Scientist: What is the target, and where on it is the site?

Colleague: It is the protein with UniProt accession B1L550, and the site spans helices, loops and a short piece of strand. There are no binding measurements here: every structure and outcome is a computed prediction.

Scientist: The target sequence is: MRLPEELLERARDIHSEAPSHRIKLDRVGSFGLKVPVEFKGFLLLAEADVWVSLPEGRRGVDLSRQVEAIYELSNPPKDPFSLCREAAISLLEKLNYADSSGVSIRFDAPLQDGESLKYYGVEISSIASDEIINKIRVEILGMTACPCTAELIRAYKSSEIAATHTQRSLGILEVSTKAEHPDPDKLASIIERAMSSPLRTYTKRPDEGGLVIRSLSNARLAEDVVREMIHLFLEEFGHLPEDTHILAAVRSMESVHMHDIYAERSFSLDEIRKEISSH

The starting design, a 94-residue minibinder, is: GEIRVTVEIEKDGKRIRFFYRFTSPEELEKALKEIERIIRMKGADRVRITVEASSEEEAERLADELRELAERLGYDEIEVTREGNRFTVEAERE

Computed backbone of the complex, before any changes:
């Protein structure tokens, strides 16, 4: 049923009224929108959130215009990073009473794995005001091998036997910066290289044997995986602004325990460089 | 070397400022295309782009490119100021 349009002339514009309680709101938005994106030649289904700030003197946000802002920019599908930043700016234009806007976009990114693909998690956001702050979070699984058990087994048997427990570990890099979003494939590569070995979609026996040997030869504590992620991040992204914030973390699903191990460090580029140079 | 870009766009008295820092020509080309799209979408009255290039030769070339971009975008008052590796393009329209 469609209501007569002349009713618009008789109805109050609820959104433009002043609220009973003059309290500004930080985020008012539409969350869980489905949007298509094009990422490195792949057409992907992403999930997006869009929001704006709401000043104390305005009762409501035109939520349909928020949805319009991102959907207008998502057809035809385009690069999710450009979509994210451009939509954040478009929100400020369309909703001119807002002091700030935000967009987040989440998708599973494909990564070449021999003749097949594997996937890792990406979430990006852009917060626009008088400047733009860009954030990216990358999560990818790798393999870790316990160095403590490896050393114990070496001591028990001759050097002819190398063994330890291995497990899947989730590596996390999160970056917040005034510059453009870092390339998620480079972040994923940093995480994988910090692990004992990458995970594969599948392997044949000769390749699987090599993967196992690599993991045993590169056994690392969860703490040292985080340290290696930071080292590799600084080599690749040390050029970012000094106030860029990073979180590096690992959640290891230890194969010999009923619980997980977690290690984390957050820092700014300025902070970590001072810390490293003091040694 | 490293290239730094600061963009300031103004429409109806409201400003937005954003930054790029990169080390490759591919990143620069992508950034310039994004800057053009944002300026067209915003319909800015005034644009200011400051670039710190990696060399004087690169700064001169980029300044020419950004002047041409401002002309294509329809700005009728364009001023370019260069000091060594650094330049600023200021563009205005009614």
């Amino acid at each position: 049923m469609r209501l007569p349009e002349e009713l618009l002339e008789r109805a109050r514009d609820i959104h433009s009224e002043a609220p009973s309680h003059r309290i500004k709101l930080d985020r008012v938005g539409s969350f869980g929108l489905k949007v298509p994106v094009e990422f490195k030649g792949f057409l992907l289904l992403a999930e997006a959130d869009v929001w704006v700030s709401l000043p104390e003197g305005r009762r409501g946000v035109d939520l349909s215009r928020q949805v319009e802002a991102i959907y207008e920019l998502s057809n035809p599908p385009k690069d999710p990073f450009s979509l994210c930043r451009e939509a954040a700016i478009s929100l400020l234009e369309k909703l001119n009473y807002a002091d700030s806007s935000g967009v987040s976009i989440r998708f599973d990114a494909p990564l070449q794995d021999g003749e097949s693909l594997k996937y890792y998690g990406v979430e990006i956001s852009s917060i626009a005001s008088d400047e733009i702050i860009n954030k990216i979070r990358v999560e990818i699984l790798g393999m870790t091998a316990c160095p403590c058990t490896a050393e114990l087994i070496r001591a028990y048997k001759s050097s002819e036997i190398a063994a330890t427990h291995t497990q899947r570990s989730l590596g996390i890099l999160e970056v917040s910066t005034k510059a453009e979003h870092p390339d998620p494939d480079k972040l994923a590569s940093i995480i994988e290289r910090a692990m004992s070995s990458p995970l594969r979609t599948y392997t044949k026996r000769p390749d699987e044997g090599g993967l196992v040997i690599r993991s045993l030869s590169n056994a690392r504590l969860a703490e040292d995986v985080v340290r290696e992620m930071i080292h590799l991040f600084l080599e690749e992204f040390g050029h970012l602004p000094e106030d860029t914030h990073i979180l590096a973390a690992v959640r290891s699903m230890e194969s010999v325990h009923m619980h997980d191990i977690y290690a984390e460090r957050s820092f700014s580029l300025d902070e970590i460089r001072k810390e490293i140079s003091s040694h | 070397g490293e290239i730094r870009v600061t963009v300031e766009i103004e429409k109806d008295g409201k400003r937005i400022r954003f930054f790029y820092r990169f080390t490759s020509p591919e990143e620069l080309e992508k950034a310039l295309k994004e800057i053009e799209r944002i300026i067209r979408m915003k319909g800015a009255d005034r644009v200011r782009i400051t670039v710190e290039a990696s060399s004087e030769e690169e700064a001169e070339r980029l300044a020419d490119e950004l002047r041409e971009l401002a002309e294509r975008l329809g700005y009728d008052e364009i001023e370019v100021t260069r000091e060594g590796n650094r330049f600023t393009v200021e563009a205005e329209r009614e």

What happens with the binder changes Y to D at position 20, E to Y at 34 and R to K at 37?

Colleague: Y20 is in the second strand, and E34 and R37 are in the first helix. Their contacts are unknown, because the starting design, our template, cannot be placed reliably on the target. The candidate scores just as poorly and has no reliable placement either, so the template stays.

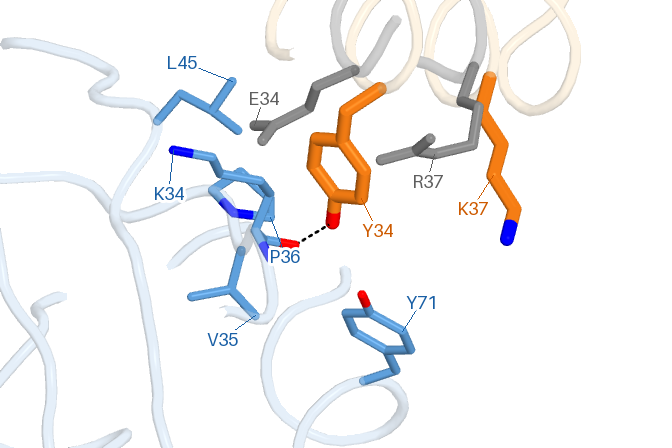
E to Y at 34 and R to K at 37, with the old binder overlaid on the new pose, old side chains gray, new ones orange, and target K34, P36, L45 and Y71 blue. Here and below, any dashes link polar atoms that lie close in one sampled model; a bond that most other predictions lack is treated as absent in the text.

Scientist: What about E to T at position 2 with E to Q at 34?

Colleague: Neither E2, in a loop, nor E34 has an identifiable partner. Predicted binding is unchanged. The placement remains uncertain, and both changes are dropped.

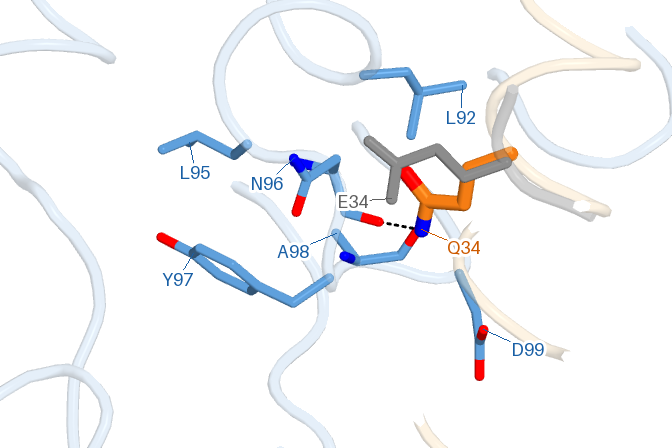
E to Q at 34, with the old binder overlaid on the new pose, near target L92, N96 and Y97.

Scientist: And F to L at position 19, I to V at 38 and K to L at 42?

Colleague: F19 is in the second strand and the others are in the first helix, all without assignable contacts. This candidate scores level with the template. It finds no definite position and is set aside.

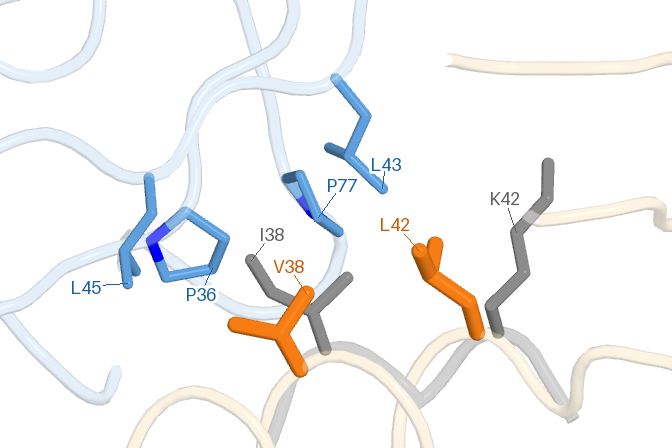
I to V at 38 and K to L at 42, with the old binder overlaid on the new pose, near target P36, L43, L45 and P77.

Scientist: How about F to L at position 19, M to R at 41 and K to T at 42?

Colleague: M41, also in the first helix, has no known partner, like the other two. The predicted gain is large, and this becomes the template. Binder L19 rests against target K178 and A179 and forms a backbone-to-backbone hydrogen bond with E180. Binder R41 makes a salt bridge with target E72 and touches L73, while binder T42 meets target E93. Arginine plausibly suits this spot, offering a positive tip to the glutamate and a hydrocarbon stem to the leucine. No change is isolated, though, and L19 is not enough in the previous combination.

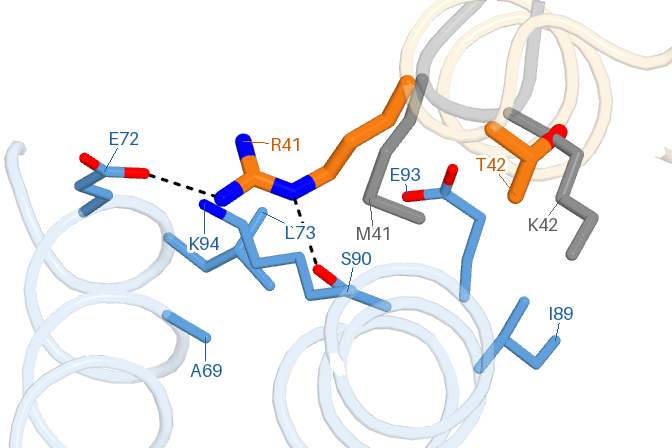
M to R at 41 and K to T at 42, with target E72, L73, I89 and E93.

Scientist: What comes of R to V at position 21 and E to K at 27?

Colleague: Binder R21, in the second strand, hydrogen bonds through its backbone to target E180, bonds to the backbone of H239 and touches P241. Binder E27, in the first helix, has no lasting contact. Predicted binding is improved, and both changes are kept. V21 retains the backbone bond and sits against target A179 and H239, while binder K27 lies near the similarly charged target K186. That pairing looks unhelpful, so compact, strand-favoring valine is the likelier contributor, although this is an inference.

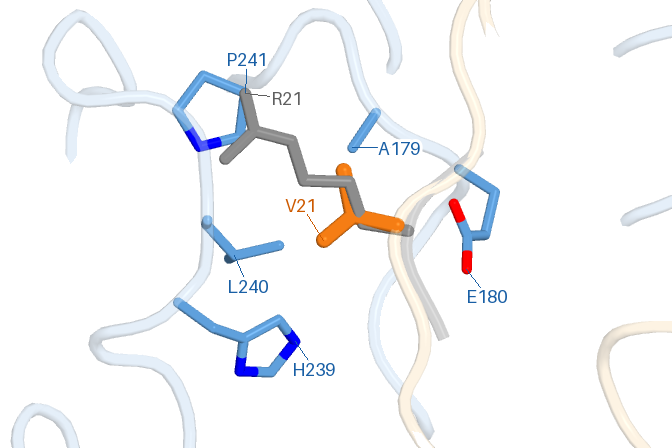
R to V at 21, with target A179, E180, H239 and P241.

Scientist: And K to R at position 14 with T to F at 42?

Colleague: Binder K14, in the second strand, hydrogen bonds to the target backbone at L92, N96 and A98, and binder T42 touches target E93. The candidate scores above the template and replaces it. R14 keeps the bonds to target N96 and A98 and now leans on L92. F42 reaches target I89 as well as E93. Salt bridges also appear from binder K11 to target E93 and from binder K30 to target D79. The ring may help by covering the nonpolar isoleucine, but the credit belongs to the pair.

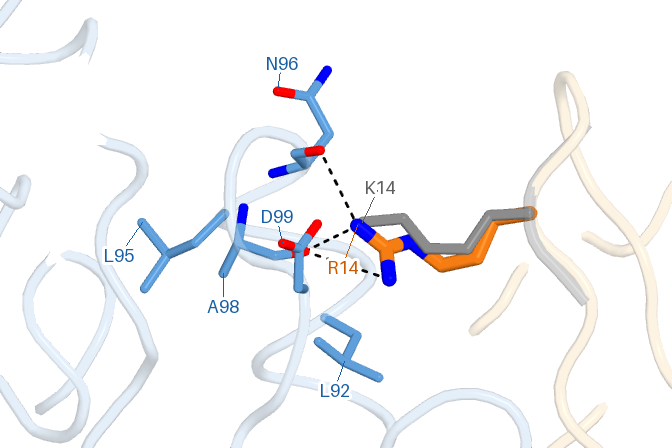
K to R at 14, with target L92, N96 and A98.

Scientist: What about A to Y at position 31 and R to L at 41?

Colleague: Binder A31, in the first helix, has no regular partner, and R41 contacts target E72 and L73. Predicted binding is essentially unchanged, so the template stays. Y31 touches target E180. L41 meets target L73 and E86 but gives up the salt bridge, and binder R14 and I16 lose packing. The new and lost contacts may roughly cancel.

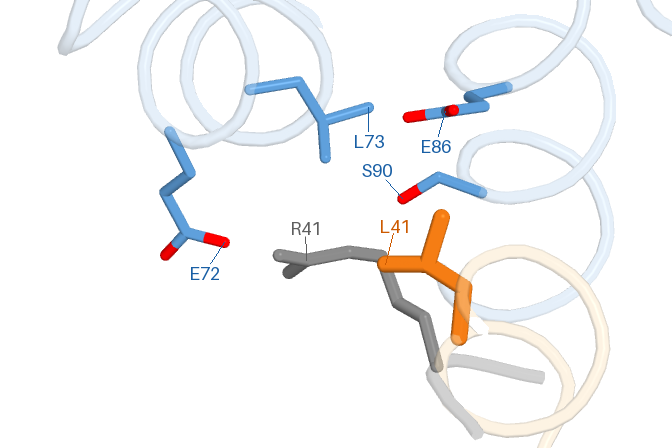
R to L at 41, with target E72, L73, E86 and S90.

Scientist: Suppose R to L at position 41 comes with K to R at 11?

Colleague: Binder K11, in the first strand, pairs with target E93, as binder R41 does with target E72. There is a slight predicted loss, and neither change is kept. R11 preserves its salt bridge, whereas L41 only packs against target L73, E86 and S90. Binder I16 and F18 lose some packing, and L19 loses its backbone bond. Those losses and the missing charge pair could explain the dip.

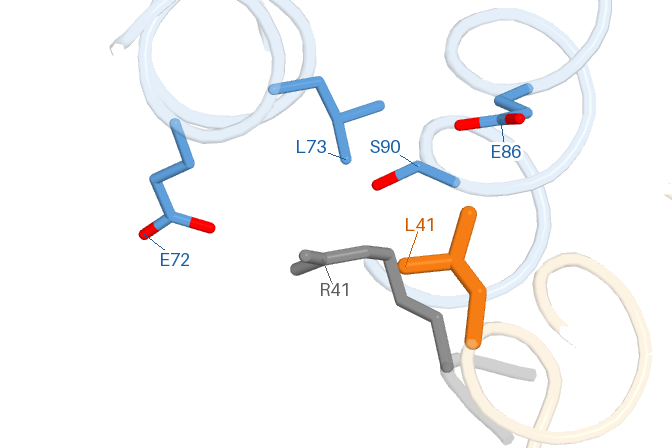
R to L at 41, beside target E72, L73, E86 and S90.

Scientist: And A to Y at position 31 with E to P at 56?

Colleague: Neither A31 nor E56, in the second helix, touches the target consistently. This candidate scores slightly above the template and takes its place. Y31 again lies against target E180, and P56 makes no lasting contact. Binder K30 loses its packing with target D79 but keeps the salt bridge. The tyrosine may add useful surface, though an indirect effect of proline cannot be excluded.

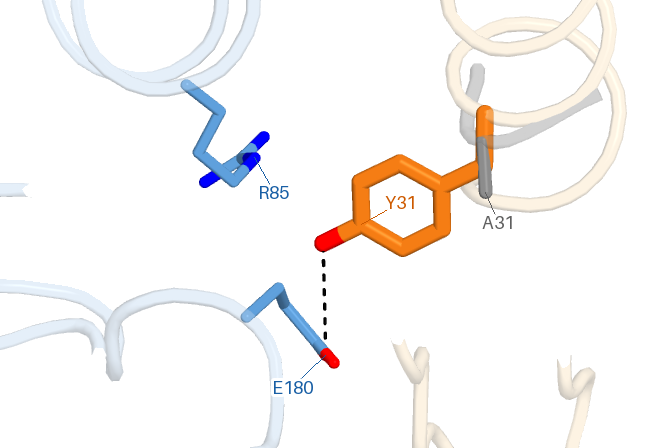
A to Y at 31, with target R85 and E180.

Scientist: What follows from L to M at position 19, R to L at 41 and F to W at 42?

Colleague: On the target, the leucine contacts K178, A179 and E180, the arginine E72 and L73, and the phenylalanine I89 and E93. Predicted binding is sharply reduced, and the template stays. M19 only grazes the target, without the backbone bond. L41 lacks the salt bridge, and W42 trades target I89 for L92. Binder I16, F18 and K30 also lose contacts. Loosening both strand and helix probably outweighs the contacts gained by binder E2, R4 and R17.

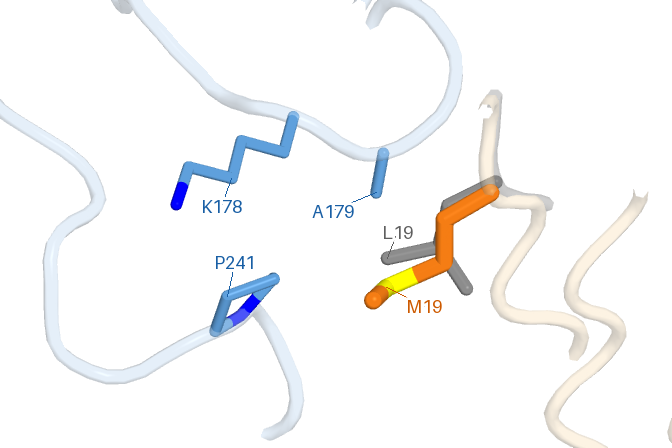
L to M at 19, with target K178, A179 and P241.

Scientist: How about E to S at position 2, Y to R at 20 and K to Y at 30?

Colleague: Binder E2 brushes target H239, Y20 rests on target E180, and K30 forms a salt bridge with target D79. The candidate scores far below the template and is dropped. It can no longer be placed reliably, so no new contacts can be assigned. Removing the ring or the charge pair may be responsible, but the changes cannot be separated.

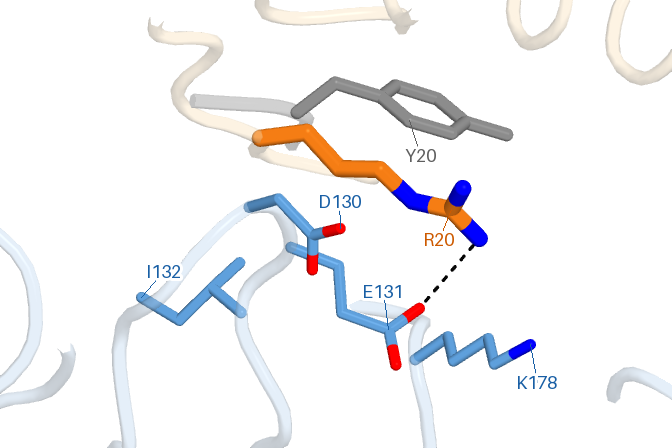
Y to R at 20, with the old binder overlaid on the new pose, near target D130, E131, I132 and K178.

Scientist: And F to I at position 22 with K to E at 33?

Colleague: Binder F22, in the second strand, just reaches target E180, and binder K33, in the first helix, has no stable partner. There is no clear predicted gain or loss, so the template holds. I22 remains marginal. Binder R4, T23 and K27 gain contacts while R17, L19 and V21 lose some, perhaps an even trade.

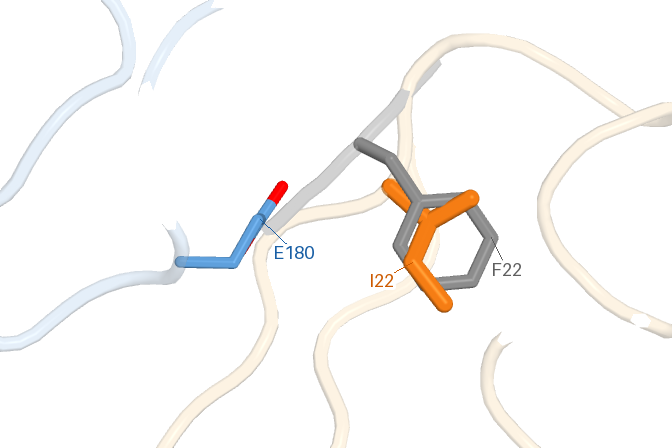
F to I at 22, with target E180.

Scientist: What does V to I at position 5 do alone?

Colleague: V5, in the first strand, has no persistent target contact. The candidate scores about level and is not kept. I5 also stays off the interface, which probably explains why the extra carbon matters little.

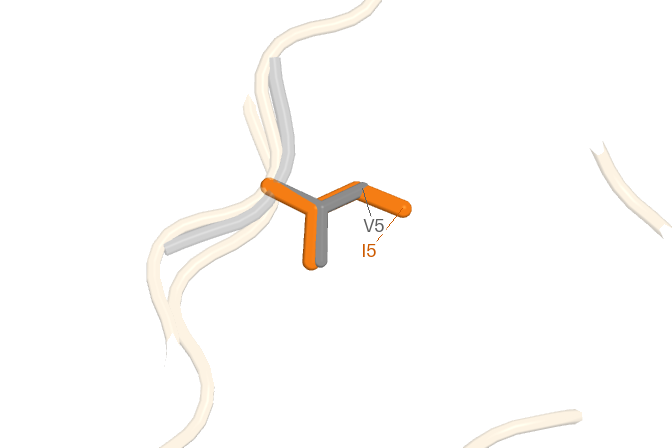
V to I at 5, with no target residue close enough to draw.

Scientist: And F to I at position 22 with D to T at 45?

Colleague: Binder F22 skims target E180, and binder D45, in the third strand, has no regular partner. Predicted binding is about the same, and the template stays. Neither new residue engages the target further. Binder R4, T23 and K27 again gain contacts, and R37 loses its packing against target E86. The contacts do not explain why those additions bring no benefit.

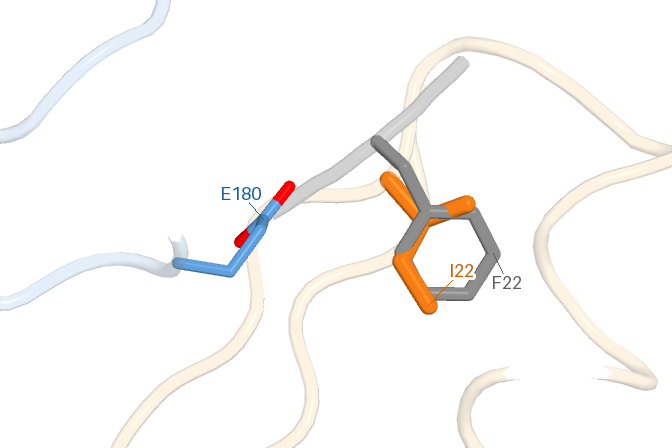
F to I at 22, beside target E180.

Scientist: Which design comes out best overall?

Colleague: The template formed by adding Y31 and P56, which scores far above the start and has a confidently predicted interface. It also carries R14, L19, V21, K27, R41 and F42. Its sequence is: GEIRVTVEIEKDGRRIRFLYVFTSPEKLEKYLKEIERIIRRFGADRVRITVEASSPEEAERLADELRELAERLGYDEIEVTREGNRFTVEAERE

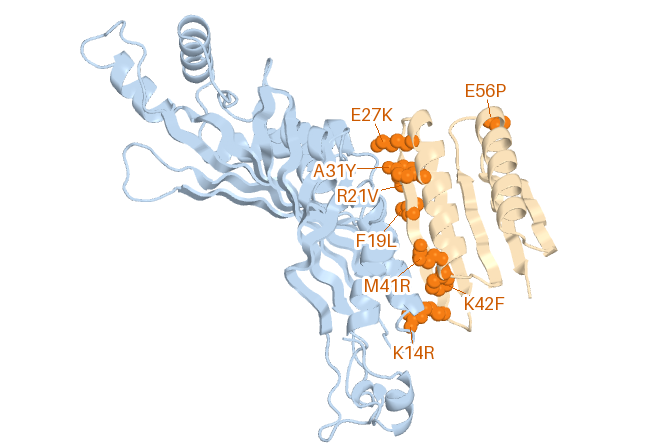
The final complex, with the target pale blue, the binder pale orange and side chains that differ from the start as orange spheres.

Scientist: So what does this target want from a binder?

Colleague: The predictions favor a strand and a helix engaging together. The strand uses backbone hydrogen bonds, from binder R17 to target D130 and I132 and from binder L19 and V21 to target E180. Branched nonpolar side chains suit binder positions 19 and 21, with tyrosines at 20 and 31 against target E180 and a positive hydrogen-bond donor at 14. Binder I16, F18, I38 and F42 cover the nonpolar target residues I89, L92 and I132.

Around that patch, the favored design has positive side chains at 11, 30, 37 and 41 facing target E93, D79, E86 and E72, respectively, while binder E34 pairs with target R85.

The predictions argue against combining M19, L41 and W42, or S2, R20 and Y30, and no candidate with leucine at 41 scores above its template. Since the changes mostly come in groups, these preferences are firmer for combinations than for single residues.